Researcher: The starting design is a 77-residue minibinder with this sequence: SLKAAKLKAAAKFAKVARKGRKAYSKLFKSGNVTEKDVKAYSRFLEKSEELAERIDDGKSEEEIEQVMKELDELEKQ

Its target is cytochrome c oxidase subunit VIb from Saccharomycetales: MGLFSSSSTSSETPDLTKKSTRALCWEARDSFFACLDKNNIIDAIENSKEATAQCGSQEKDFEKDCVGSWVEYFKQKRTMEYNKAKMMESLAAQNAIKLEERIKFQEAPPAKK

Computed backbone of the complex, before any changes:
Amino acid sequence: MGLFSSSSTSSETPDLTKKSTRALCWEARDSFFACLDKNNIIDAIENSKEATAQCGSQEKDFEKDCVGSWVEYFKQKRTMEYNKAKMMESLAAQNAIKLEERIKFQEAPPAKK
Amino acid sequence: SLKAAKLKAAAKFAKVARKGRKAYSKLFKSGNVTEKDVKAYSRFLEKSEELAERIDDGKSEEEIEQVMKELDELEKQ
Repeated sequence: MGLFSSSSTSSETPDLTKKSTRALCWEARDSFFACLDKNNIIDAIENSKEATAQCGSQEKDFEKDCVGSWVEYFKQKRTMEYNKAKMMESLAAQNAIKLEERIKFQEAPPAKK
Repeated sequence: SLKAAKLKAAAKFAKVARKGRKAYSKLFKSGNVTEKDVKAYSRFLEKSEELAERIDDGKSEEEIEQVMKELDELEKQ
């Protein structure tokens, strides 16, 4: 089942104007990040020379359409979300090992702490 | 002015955000990840987004500085 926009934010502010501005920023962001994906660049801040060399025109549009704080935030978020996904994979693997031991003989993990 | 305050806050945000990201990336590469690390990372991301929103929305310097101090404290974790 696909997730609908269950985060239906009933914002009462006049967000249509801000949505239009943010839509341009987010479109430019997505274009830049798609270019990074194509070139196998994960961390655009650590690899800024390569990102600029491969995706410089998209990067210029991103920097033009977004406030600088959003540019830095989105570049950082992309890297941090990738790292977070890696962390969660590691935790899931550890938990899967513990779960296999539990399923094997119905041992419940103790809630001692 | 508000425009100058936005630029100043964005520059400080970029510096703090890069330091925090590097610290957490080092943990990820080590492979020694805990649930505490995931929670700290998630808190940092939430505060980073909150800061970006406050800068974009033109919040007062005091409101922006408060979140920046919270980010500084989270980075130390």

How does the binder sit?

Modeller: Its two helices lie along a helical stretch of the target. Binder F13, A52 and D56 gather around target W70 and Y73, while binder F28, Y41, F44 and L45 cover the region of target M80 and M87. Binder R18 and R21 form salt bridges with target E72 and D43, respectively. All structures here are computed, and each effect comes from comparing predicted interfaces, not from measurement.

Researcher: What does Y41Q/L45K do to the binder?

Modeller: It is predicted to diminish binding greatly. Binder Y41 contacts target M80, N83, K84 and M87, and binder L45 meets target K77 and M80. The mutant cannot be placed reliably, but polar replacements probably cover the methionines poorly. The starting design remains the parent sequence, which changes only when a mutant outperforms it.

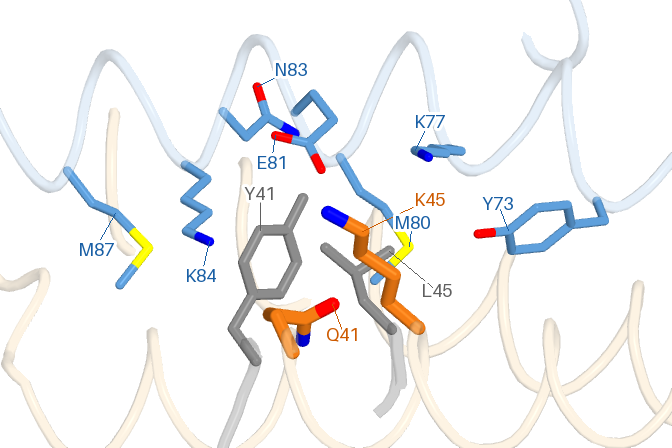
Y41Q/L45K is overlaid on the parent pose near target K77, M80 and M87, with old side chains gray, new ones orange and target residues blue. In every panel, a dashed line is a polar contact in that particular model; the text follows the consensus of the predictions, so the two can differ.

Researcher: And A11K/F28I?

Modeller: Predicted binding is weaker. Binder A11 has no consistent partner, whereas F28 rests against target N83 and M87. Isoleucine may fit that surface less well, though the mutant's placement is uncertain and neither mutation is isolated.

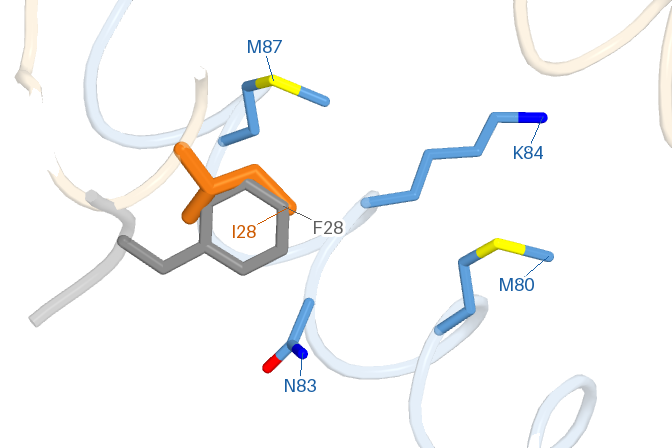
F28I is shown with target N83 and M87.

Researcher: How does R18N/E35Q/E53D fare?

Modeller: The predicted effect is negative. Binder R18 pairs with target E72 and touches target I45, binder E53 meets target W70, and binder E35 only grazes target L91. No dependable arrangement emerges, but losing the arginine's charge is a plausible cost.

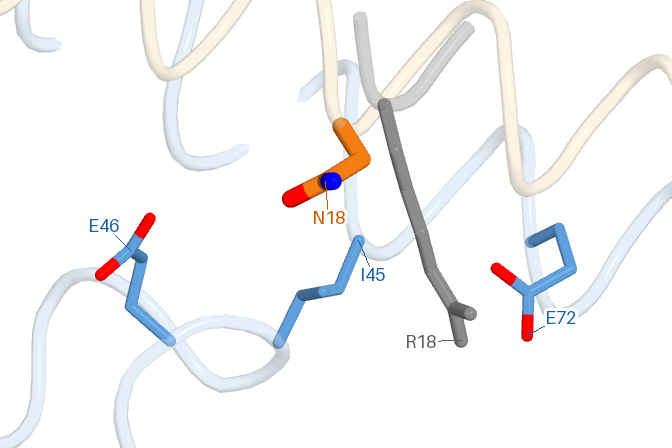
R18N is overlaid on the parent pose beside target I45, E46 and E72.

Researcher: What about F13N/A14V/L45K?

Modeller: This mutant is expected to be a much weaker binder, with no trustworthy placement. It removes the ring lying against target S69, E72 and Y73, and enlarges an alanine beside target E72. L45K again puts a positive charge where leucine meets target K77, which may be repulsive, although the blame cannot be divided.

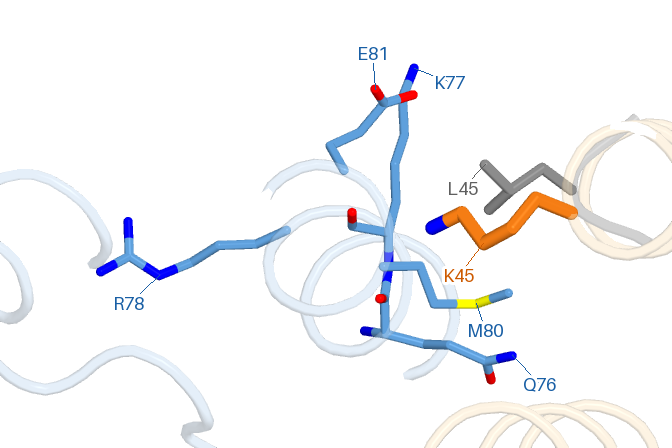
L45K is superimposed on the parent pose near target K77 and M80.

Researcher: What happens with R18V/E49M/D56W?

Modeller: It is computed to be unfavorable. The original residues contact target E72, Y73 and W70, respectively, and their replacements cannot be located with confidence. Valine cannot form the salt bridge to target E72, and the added hydrophobic bulk apparently does not compensate.

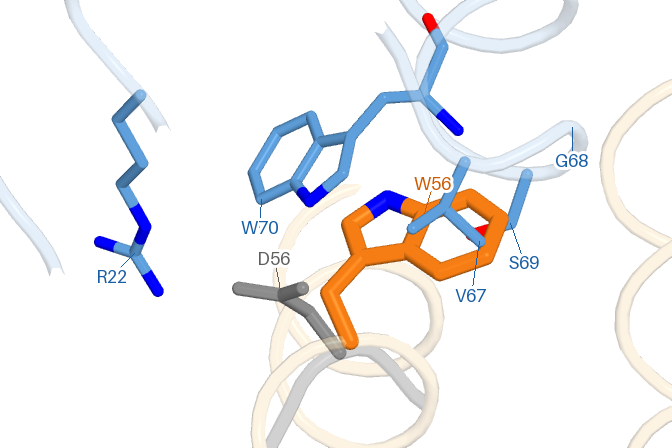
D56W is laid onto the parent pose near target R22 and W70.

Researcher: And A52E alone?

Modeller: That is predicted to boost binding. The alanine touches target W70 and Y73, while glutamate hydrogen-bonds to target Y73 and forms a salt bridge with target K77. These polar links probably help in this background, though the whole binder also shifts, and its R21 gains a hydrogen bond to target Q76. A52E enters the parent sequence.

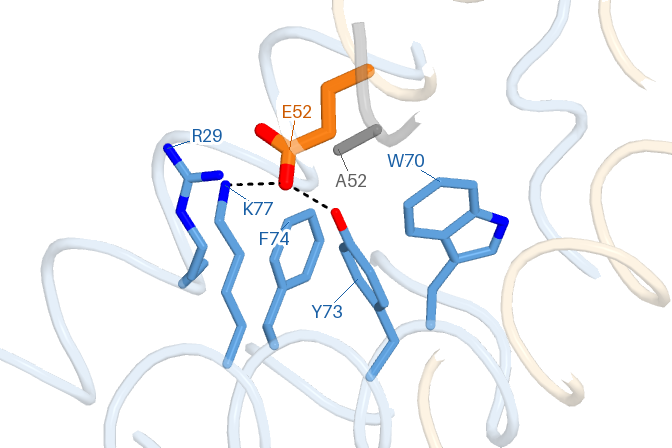
A52E is shown with target W70, Y73 and K77, with the old binder laid onto the new pose.

Researcher: What does E52M do from there?

Modeller: Predicted binding is weaker. Methionine lies against target W70 and Y73 but gives up the hydrogen bond and salt bridge. Nonpolar contact alone seems not to replace them in this setting, so E52 stays.

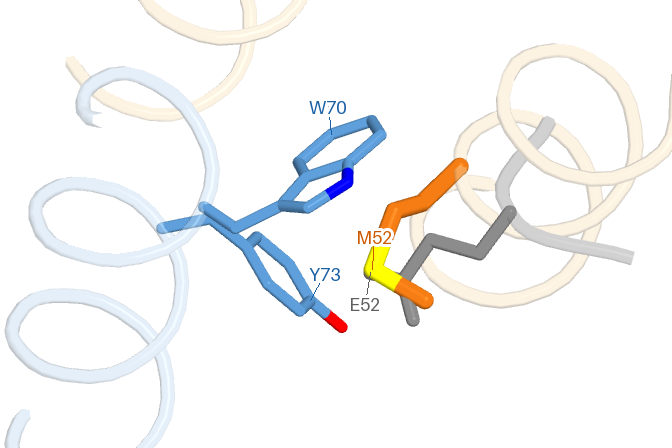
E52M appears beside target W70 and Y73, with the old binder overlaid on the new pose.

Researcher: How about G31S/F44Y/E52D?

Modeller: The predicted effect is strongly negative, and the binding geometry is unresolved. Aspartate may be too short to keep the links to target Y73 and K77. However, F44Y also adds a hydroxyl near target M80, and G31S replaces a loop glycine close to target Q94, so any of them could contribute.

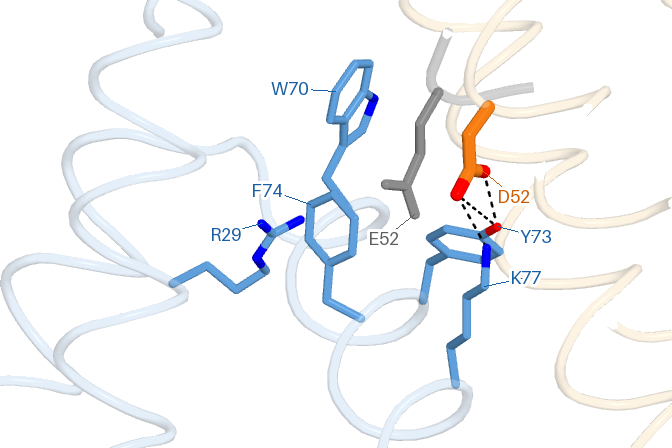
E52D is shown with target W70, Y73 and K77.

Researcher: And F28V/S48M/E52A?

Modeller: It is computed to be highly unfavorable. Binder F28 has no persistent contact in this parent sequence, but S48 and E52 both engage target Y73 and K77. Methionine might crowd that spot as the glutamate's links disappear. Without a reliable structure, that remains conjecture.

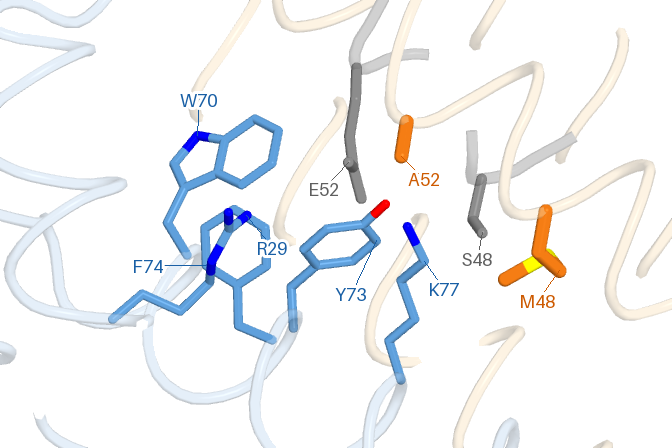
S48M/E52A is overlaid on the parent pose near target Y73 and K77.

Researcher: What comes of K3R/Y24F?

Modeller: The pair is predicted to diminish binding. Arginine settles against target D15, which lysine only skims, and phenylalanine keeps the tyrosine's contacts with target N83 and M87. Binder S48 loses touch with target K77, but the contacts offer no clear explanation.

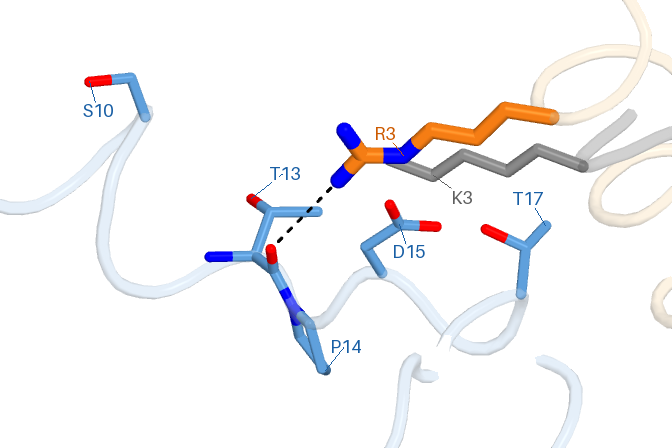
K3R is shown near target P14, D15 and T17.

Researcher: And G31L by itself?

Modeller: Predicted binding is far weaker, and the mutant has no well-defined position. Binder G31 sits in the loop between the helices and hardly reaches target Q94. Glycine allows backbone angles that other residues resist, so the likely problem is the shape of the turn.

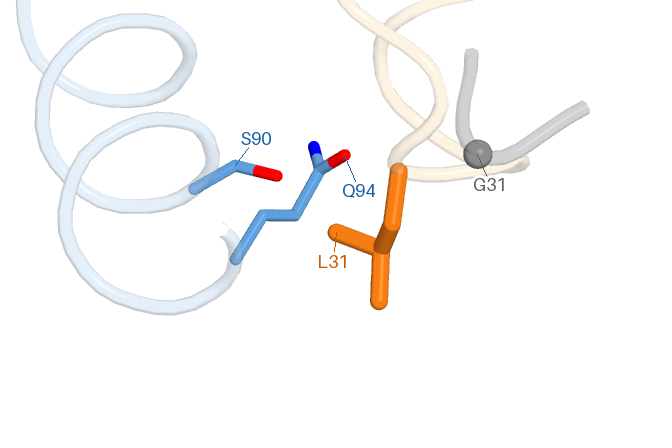
G31L is shown with target S90 and Q94.

Researcher: How does K6R/E35M/S48T compare?

Modeller: It is expected to be a weaker binder. Arginine adds a hydrogen bond to the backbone of target T17 but stays near the like-charged target R22. Methionine keeps the contact with target L91. Threonine scarcely meets target Y73, whereas serine engages both target Y73 and K77, which may account for the decline.

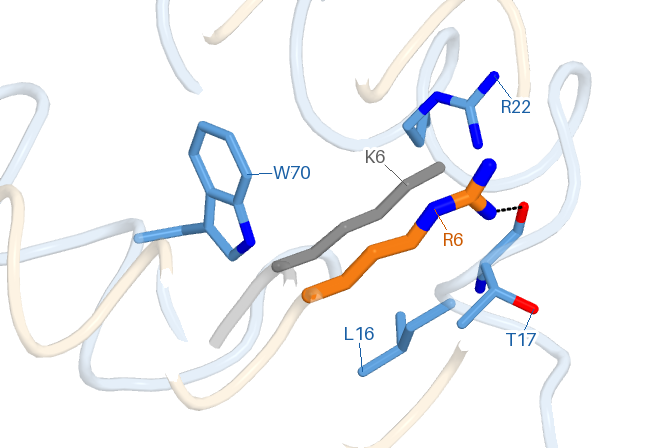
K6R appears with target T17 and R22.

Researcher: What about Y41L/D56L?

Modeller: It is predicted to boost binding greatly. Binder L41 retains contact with target M80, N83 and K84, though not M87. At position 56, an aspartate paired with target R22 gives way to a leucine nestled among target L16, W26 and W70. Filling that hydrophobic patch is an attractive explanation, but the two contributions cannot be separated. Both mutations join the parent sequence.

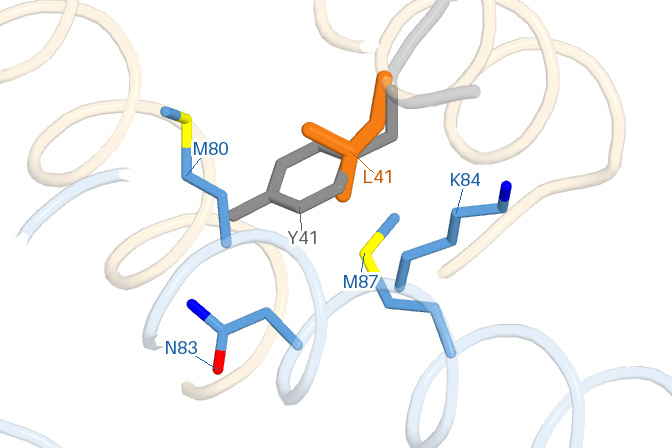
Y41L is shown with target M80, N83, K84 and M87.

Researcher: And K29G/L56K?

Modeller: The predicted effect is strongly negative. Binder K56 touches target W26 and makes a backbone hydrogen bond to target R22, but lacks the leucine's contacts with target L16 and W70. A charge probably suits this patch poorly. Binder K29 only brushes target E46, although glycine there could loosen the first helix.

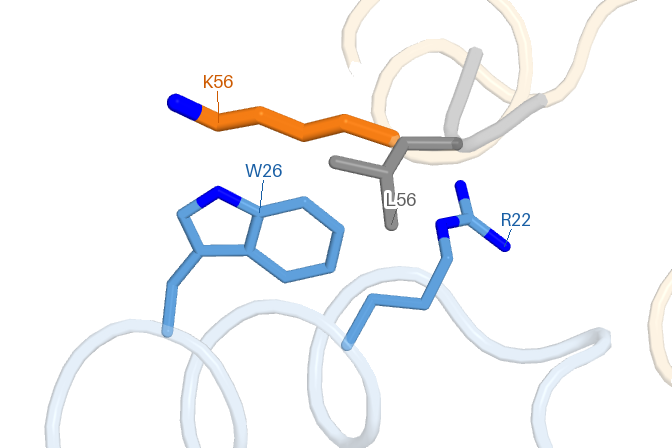
L56K is shown beside target R22 and W26, with the old binder laid onto the new pose.

Researcher: What does A14K/E35K/V38I do?

Modeller: It is computed to be unfavorable. Binder position 14 still meets target S69 and E72, and position 35 remains at the fringe of target L91. Isoleucine adds target M88 to the valine's contacts with target M87 and L91. These small differences do not explain the result.

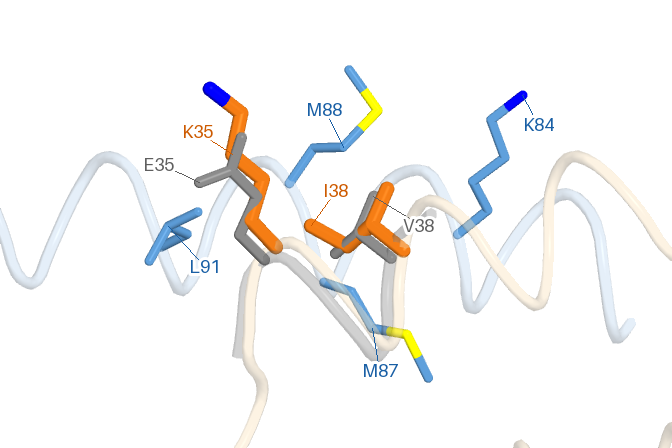
E35K/V38I is shown near target M87, M88 and L91.

Researcher: How about E35Q/I55Y?

Modeller: Predicted binding is essentially unchanged. Tyrosine keeps the isoleucine's contact with target W70 and also reaches target T17, while glutamine stays peripheral. Binder E49 loses a salt bridge to target K77, so gains and losses may cancel. Neither mutation is kept.

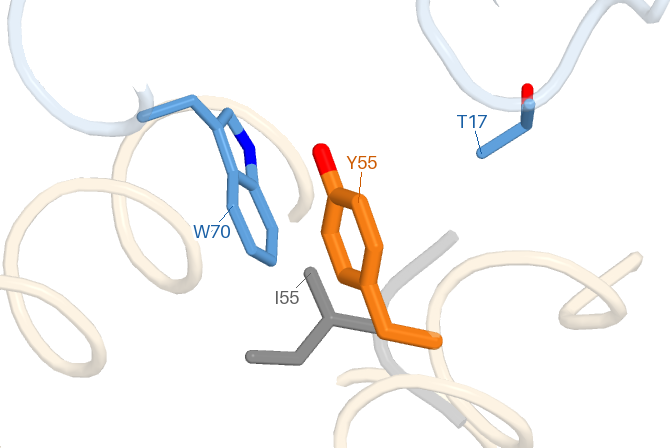
I55Y appears with target T17 and W70.

Researcher: And F13L/F28L/E52A?

Modeller: Predicted binding is stronger. Binder L13 touches target W70 and Y73 as phenylalanine does, and binder L28 adds target N83 to its position's contacts with target K86 and M87. Binder A52 stays against target W70 and Y73 without the glutamate's polar links. Those links appear dispensable in this more leucine-rich interface, though no single mutation can take the credit. All three enter the parent sequence.

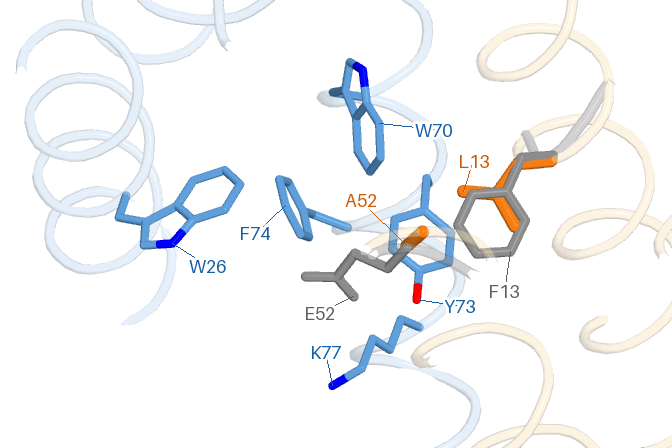
F13L/E52A is shown with target W70, Y73 and K77.

Researcher: What happens with V33F/E35L?

Modeller: The predicted effect is neutral, so the parent sequence stands. In the binder's loop, phenylalanine extends the valine's reach from target M87 to target S90 and L91. Leucine, like glutamate, only grazes target L91. Extra contact at this edge seems to add little.

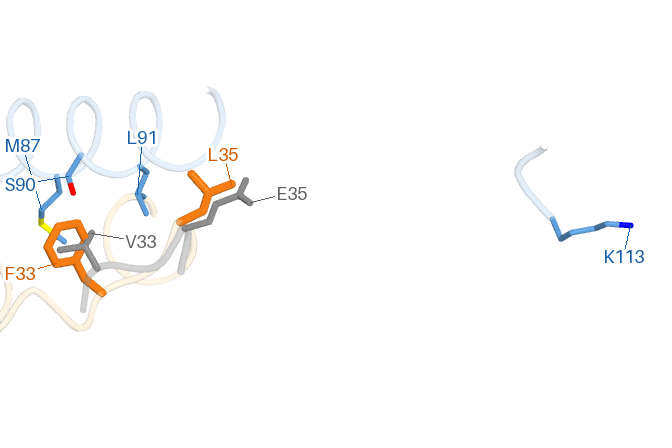
V33F/E35L is shown near target M87, S90 and L91.

Researcher: And K6T/V38L/S42Y?

Modeller: It is expected to bind about as well as the parent sequence and is not carried forward. Threonine drops the lysine's contact with target T17, and leucine keeps target M88 and L91 but loses M87. Tyrosine leans on target K84 and M88, where serine hardly reaches the former. These exchanges may balance out.

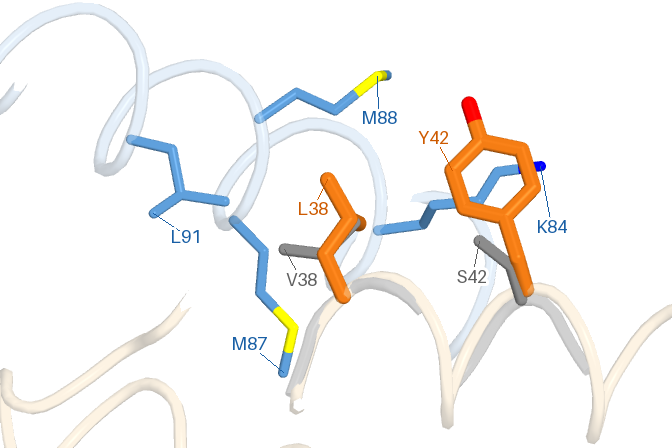
V38L/S42Y appears with target K84, M87, M88 and L91.

Researcher: Which design comes out best overall?

Modeller: The one carrying F13L/F28L/Y41L/D56L, with position 52 back at alanine. Its modelled interface is confident, and it is expected to be a much stronger binder than the start. Its sequence is: SLKAAKLKAAAKLAKVARKGRKAYSKLLKSGNVTEKDVKALSRFLEKSEELAERILDGKSEEEIEQVMKELDELEKQ

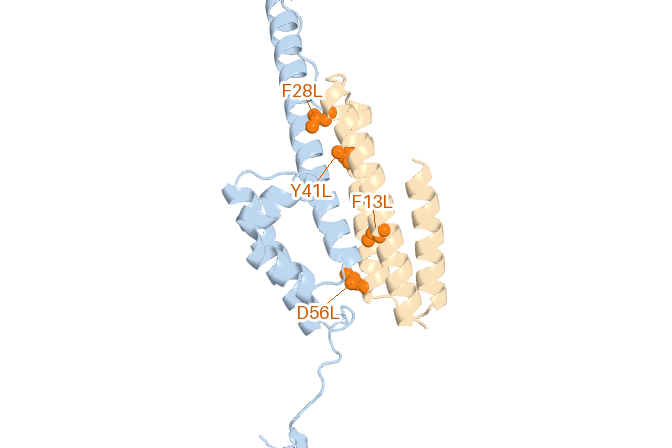
The whole final complex shows the target in pale blue and the binder in pale orange, with side chains that differ from the start as orange spheres.

Researcher: So what does this target want from a binder?

Modeller: The predictions favor moderately sized hydrophobic side chains over two patches. At one, binder L13, A52, I55 and L56 surround target W70, with L56 also reaching target L16 and W26. At the other, binder L41, F44 and L45 cover target M80, while binder L28, V33 and V38 cover target M87. Polar contacts flank these patches: binder R18 pairs with target E72, binder R21 with target D43 and E46, and binder D57 with target R22, while binder S25 hydrogen-bonds to target N83. Binder position 52 depends on context, with glutamate favored in the starting background and alanine sufficient in the final one.

The predictions also favor keeping the binder's loop glycine at 31. They argue against lysine at 45 or 56, polar amides at 13 or 41, larger side chains at 48 and removing R18, although these warnings rest on combined mutations. Extra bulk at binder positions 33, 42 or 55 brings no predicted gain in the combinations tried.